Designing a minibinder for ribosome-binding factor A

The target is ribosome-binding factor A: MNWRSDKLKSMFLEELNMVISKREDLKEIAFFTITDVELIDEGKILNVYFSVYDTKEKLNEKIEILTAKLNEISNEIKGKIRKRIRTKFVPNIVFKYDNTPDRASRIEEIFKKINSKYSY

The starting binder is: SPLPPNGYSTMRPIEAFHEYNDRILARAAATLGRLADLGDRELARELSDAFEALAASPRPRHESPTRREALAEYREFKRLMQ

Backbone model:
């Protein structure tokens, strides 16, 4: 059971990257990458996590616009995946922002405070 | 034509993302030990909270050696600071 889920995750990740890489309208919003995928609800829902790697200028606005656009086209992406892999059950796709870069950036800020305090 | 190793991206974005974050966790865990030795409780608390927030981020099933060691070092830090 779980090995099929892992195989399906890898397959969906490959197809997601291929479909997304062809969308110039997405690239115009922000540079982003898929950071994780997970199948939930017995394989009926595919959560696709992404993060934005772009300048901090208007970053929150870019995140909102990109998230809305990705979820707006999620059915189109599902349809393209269905045509390519010919599975009977292609999950509904939900895109979610992954704030891991923000969490890592917080740690780097703390490193700077430590370096300033202890001068090494 | 074939895709040689030099013609490929050497690391997929997902793998690069996780490696970077695992390295940040490792550096944070080592730094927490140093802050404890220095007696800097406020910065140790601040960094500890940030470590936990990053460590809670979504992860692949396979845990890298870097992440495993960082988490083990962090658990020792938490044990000592009880």

Every structure and outcome here reflects a computed view of the interface, not a laboratory measurement.

1. Problem: Compared with the starting binder, does R27W+R59N improve predicted binding? Solution: No, it is on a par. W27 rests against target F111 just as the arginine does, suggesting that either side chain can cover this ring. N59 turns a glancing contact with target D36 into a hydrogen bond, but the design gains nothing overall. The starting binder remains the current lead.

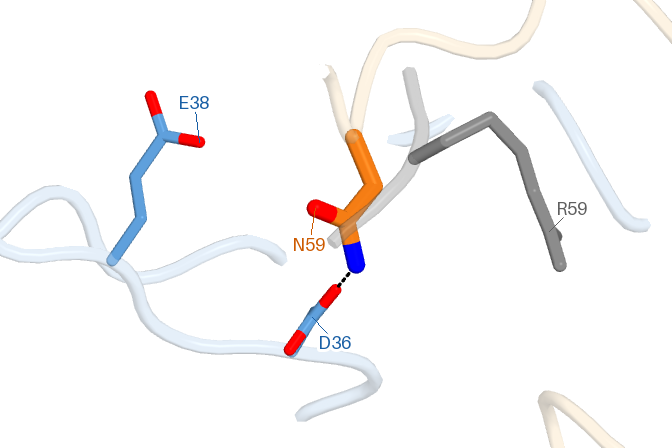
R59N near target D36 and E38, with the old binder laid onto the new pose, the old side chain gray, the new one orange and target residues blue. These views use one predicted model apiece and draw its polar contacts as dashes; some don't hold up in repeat predictions, and the text doesn't count them.

2. Problem: The claim is that R12F+A28P binds better than the current lead. Agree or disagree? Solution: Disagree; it is predicted to bind worse. Binder position 12 makes no lasting contact either way. A28 nestles against target I107 and F111, whereas P28 only grazes F111. Proline lacks the backbone NH that a helix needs, so it may distort the binder's first helix.

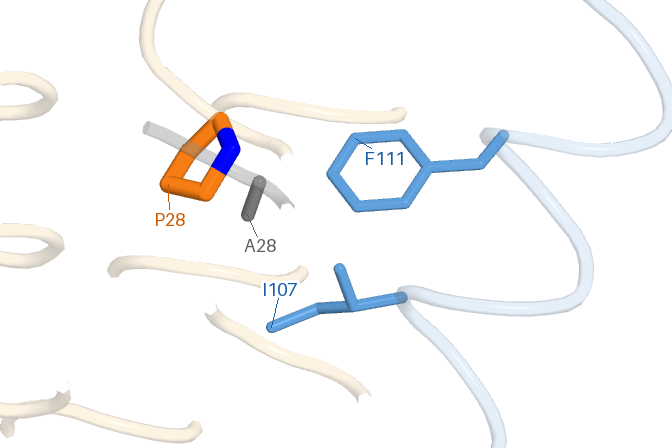
A28P beside target I107 and F111.

3. Problem: Does L54V+R61K improve recognition of the target? Solution: Yes, predicted recognition improves. In the binder's second helix, the smaller V54 keeps leucine's contacts with target R103, A104 and I107. Loop residue K61 gives up arginine's salt bridge to target D6, while neighboring P60 settles against target D36. These contacts do not readily explain the gain. Both mutations pass into the new lead.

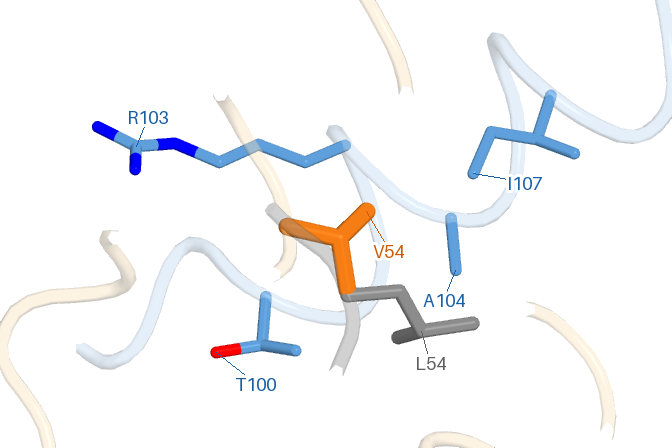
L54V among target T100, R103, A104 and I107.

4. Problem: Is T10I+F17M+N21A+P60Y harmful or helpful to the current lead? Solution: Harmful, by prediction. I10 finds new contacts with target L13, N17 and I34. However, M17 loses phenylalanine's contact with target T35, A21 no longer reaches target T100, and Y60 gives up proline's place against target D36. These losses may outweigh the added packing.

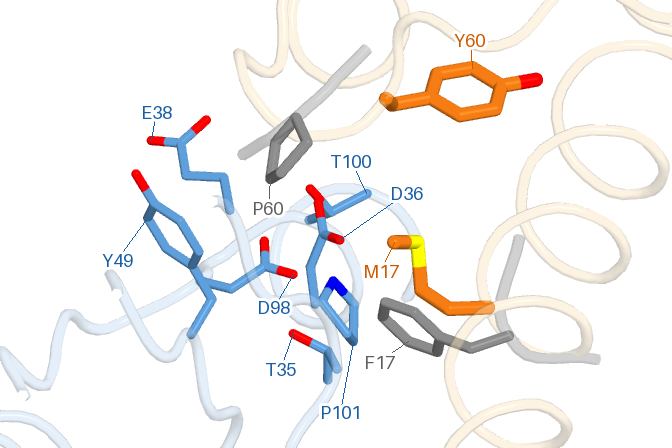
F17M+P60Y with target residues including T35, D36, T100 and P101.

5. Problem: Does the R27F+T31L+L35W+L47F design bind better than the current lead? Solution: No, predicted binding declines sharply. The original residues, spread over both binder helices, cover a hydrophobic patch formed by target I107, I110, F111 and I114. The replacements are hydrophobic but bulky. Crowding is plausible, though the design cannot be placed reliably enough to show it.

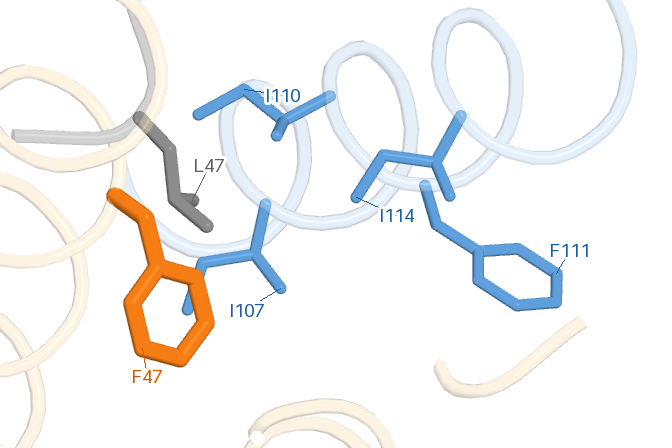
L47F with target I107, I110, F111 and I114.

6. Problem: Would you agree that F17N+I24N makes a better binder than the current lead? Solution: No, it is expected to bind far worse. In the first helix, F17 lies against target T35, T100 and P101, and I24 against target A104, I107 and E108. The asparagines keep only faint contacts, probably because small polar amides cannot replace that much nonpolar surface.

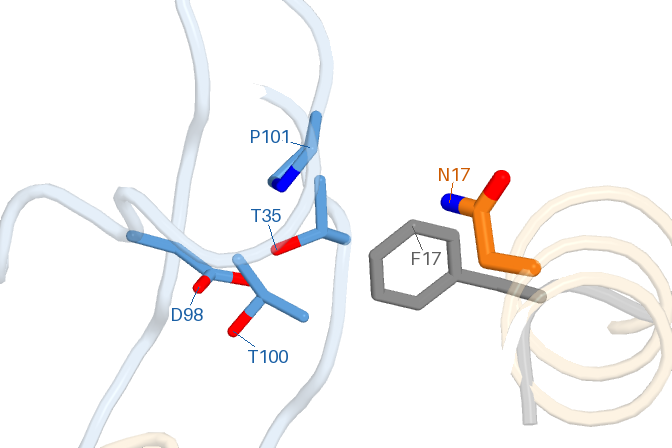
F17N near target T35, D98, T100 and P101.

7. Problem: Does F17L+Y20L+A28L+F51E confer better recognition? Solution: No, modelled recognition worsens greatly, and no dependable binding arrangement emerges. The binder loses both the F17 ring and the Y20 hydroxyl, a hydrogen-bond partner for target E108. Near hydrophobic target I107, L28 adds bulk and E51 adds charge. Any of these could contribute.

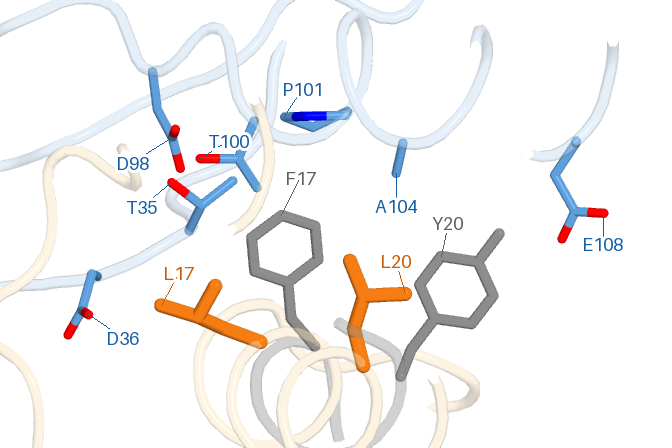
F17L+Y20L, laid onto the earlier design's pose, near target T35, T100, P101 and E108.

8. Problem: Does N6Q+L43M+L47I+A56G harm or help? Solution: It does great harm, according to the prediction. Q6 stays off the interface, and M43 keeps leucine's contacts with target K113 and I114. I47 trades target I107 for I114, while binder A28, T31 and S57 lose packing. Branched isoleucine and flexible glycine suit helices less well than the residues they replace, so the second helix may be unsettled.

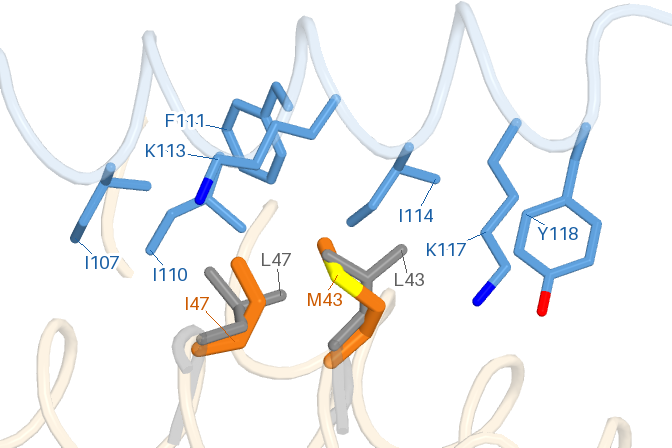
L43M+L47I along target I107, I110, F111, K113 and I114.

9. Problem: Relative to the current lead, is binding improved by F17W+E46N? Solution: No, computed binding falls steeply. E46, in the second helix, forms salt bridges with target R106 and K113, and neutral N46 loses both. W17 keeps target T35 and P101 but exchanges T100 for Y53. The lost charge pairing is a likely cause, although the larger ring may share the blame.

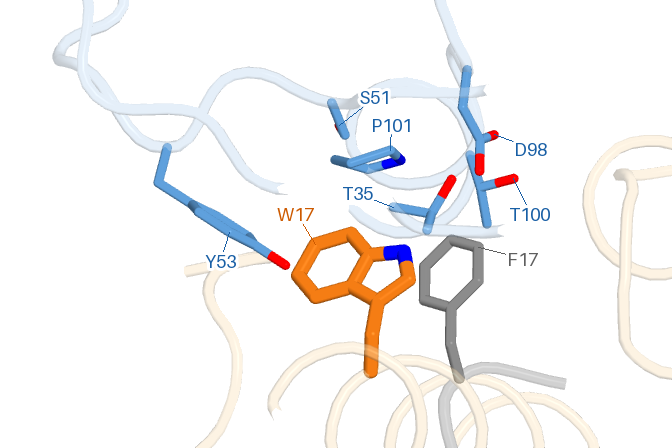
F17W near target T35, Y53, T100 and P101.

10. Problem: Suppose F17V+D40F+E46R+L47A is said to beat the current lead. Agree or disagree? Solution: Disagree; predicted binding is far worse, with no trustworthy pose. The mutations remove the acids that pair with target K117, R106 and K113, and R46 would bring a like charge to that basic surface. V17 and A47 also shrink side chains that supply hydrophobic packing.

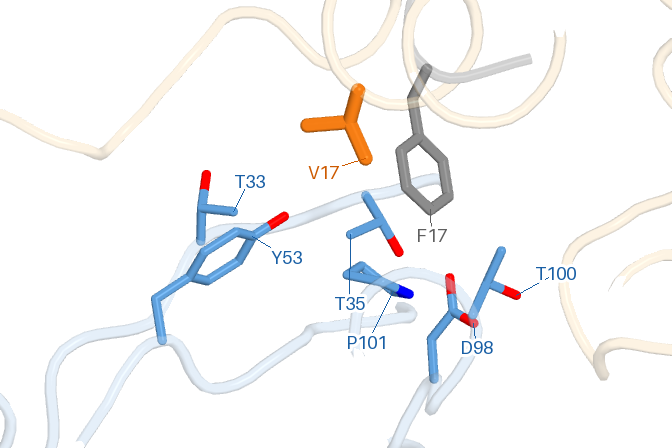
F17V with target residues including T35, T100 and P101.

11. Problem: Is the target better recognized with R27S+L35F? Solution: No, recognition is predicted to worsen. Both positions lie in the first helix. S27 still meets target F111, and F35 keeps target I114 while adding Y118. The contacts leave the decline unexplained, a reminder that touching more residues need not help.

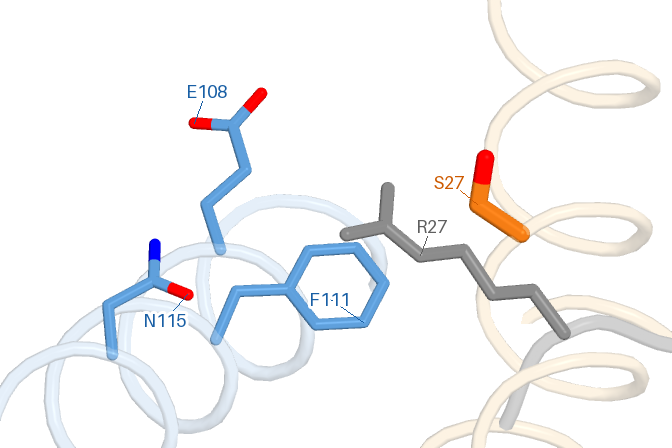
R27S near target E108, F111 and N115.

12. Problem: Is L35Y+E46R+L47F+R59Y harmful or helpful? Solution: Very harmful, the prediction suggests, and the binder's placement becomes uncertain. R46 reverses the charge that complements target R106 and K113. Y35 and F47 put rings where leucines fit against the target helix from I107 to I114, while Y59 replaces a marginal loop contact. Repulsion and crowding are both plausible.

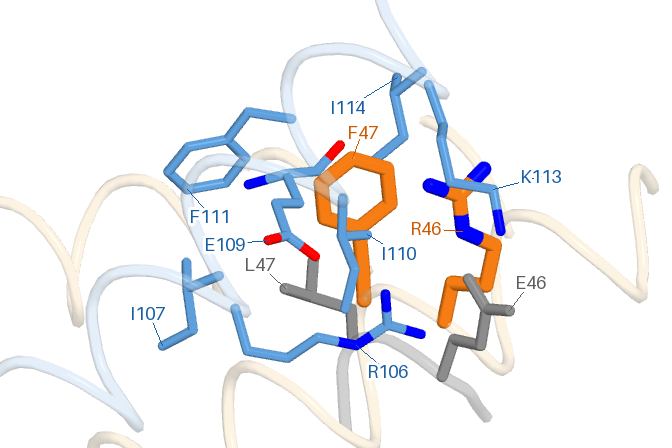
E46R+L47F, laid onto the earlier design's pose, near target R106, I107, I110, F111 and K113.

13. Problem: Compared with the current lead, does Y8I+M11R+V54L+K61D improve binding? Solution: Yes, predicted binding improves. Where M11 and K61 have no stable partner, R11 forms a salt bridge with target D6, and D61 with target K9. L54 returns with the same partners as valine, and I8 brushes target N17. Nearby, binder N6 gains target Y53, and the backbone of binder S9 hydrogen-bonds to target N17. Matching charges probably help, though no mutation is tested alone. This design becomes the current lead.

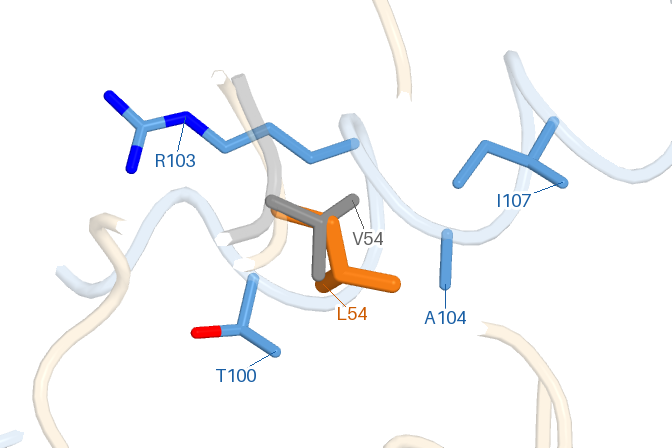
V54L among target T100, R103, A104 and I107.

14. Problem: The claim is that L3V+I14Y+H18R+P60H outdoes the current lead. Agree or disagree? Solution: Disagree; its modelled binding is worse. H18 hydrogen-bonds to target D36, whereas R18 sits close to target K9, which probably repels it. V3 loses target T33 and P101, and H60 loses proline's contacts with target D36, E38 and Y49. Y14 keeps isoleucine's partners and adds target K9, but the pose shifts, and binder F17 and N21 leave target T100.

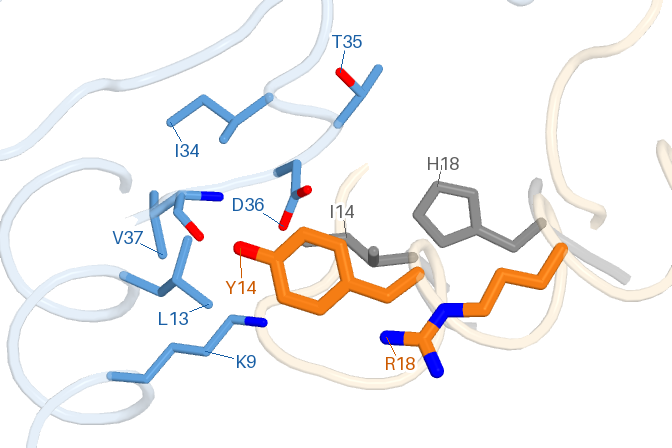
I14Y+H18R near target K9, L13, T35 and D36.

15. Problem: Does L3I+I8P+L38Y+F51L improve recognition? Solution: No, computed recognition worsens. L3 sits against target T33, Y53 and P101, while I3 merely skims the first two. P8 makes no lasting contact, and binder N6 and S9 lose contacts with target Y53 and N17, suggesting a loosened N-terminal loop. Y38 keeps target Y118 and adds Y120, while L51, like F51, hardly reaches target I107.

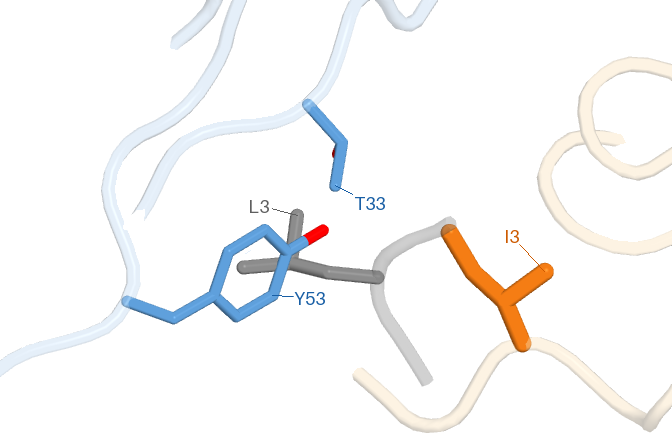
L3I near target T33 and Y53, with the old binder laid onto the new pose.

16. Problem: Is S9P+F17W harmful or helpful? Solution: Harmful, going by the prediction. Loop residue S9 hydrogen-bonds to target N17, T33 and the I34 backbone. Proline, with neither a hydroxyl nor a backbone NH, keeps only the packing against I34. W17 loses target T35. Binder G7 gains backbone hydrogen bonds to target T33 and I34, apparently too little to compensate.

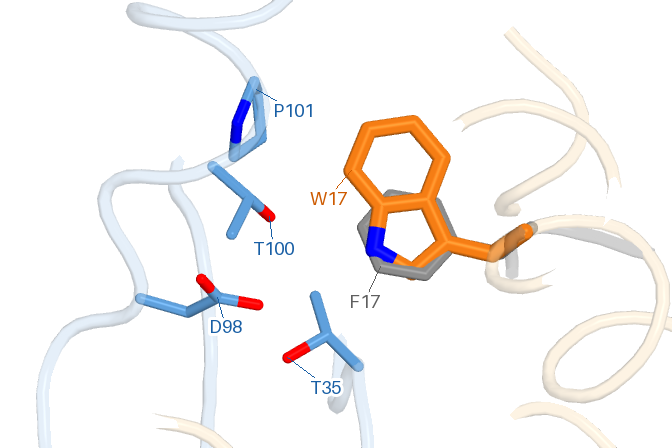
F17W near target T35, D98, T100 and P101.

Design 13 is the best overall, with a confidently modelled interface and far better predicted binding than the start. Its net mutations are Y8I+M11R+R61D, giving: SPLPPNGISTRRPIEAFHEYNDRILARAAATLGRLADLGDRELARELSDAFEALAASPRPDHESPTRREALAEYREFKRLMQ

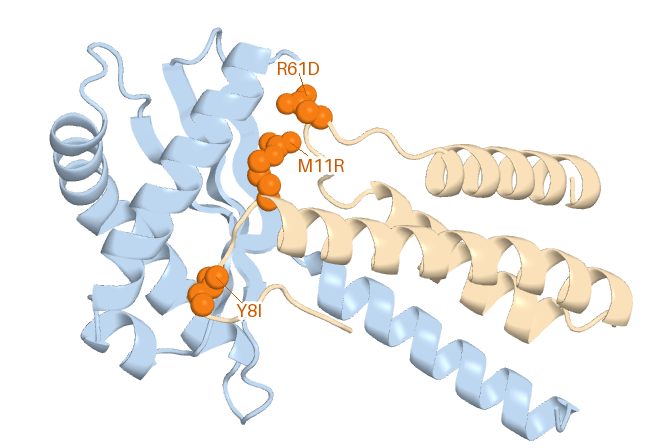
The final complex, with the target pale blue, the binder pale orange and side chains that differ from the start as orange spheres.

The predictions favor a binder that covers the target's hydrophobic helix face, I107, I110, F111 and I114, with aliphatic side chains: I24, A28, L35, L43, L47, A50 and L54. Complementary charges flank it, with binder E46 meeting target R106 and K113, and binder D40 meeting target K117. Binder Y20 adds a hydrogen bond to target E108.

Elsewhere, they favor phenylalanine at binder position 17, spanning target T35, T100 and P101. The best design also pairs binder R11 with target D6, binder D61 with target K9, and binder H18 with target D36. The binder's loops contribute close packing from L3 and P60 and hydrogen bonds from the small, polar S9.

The predictions disfavor replacing binder F17, E46 or L47, putting an aromatic ring at position 35 or proline at 9 or 28, and bringing arginine to position 18, beside target K9. Each of these changes comes with other mutations, so their individual costs remain inferences.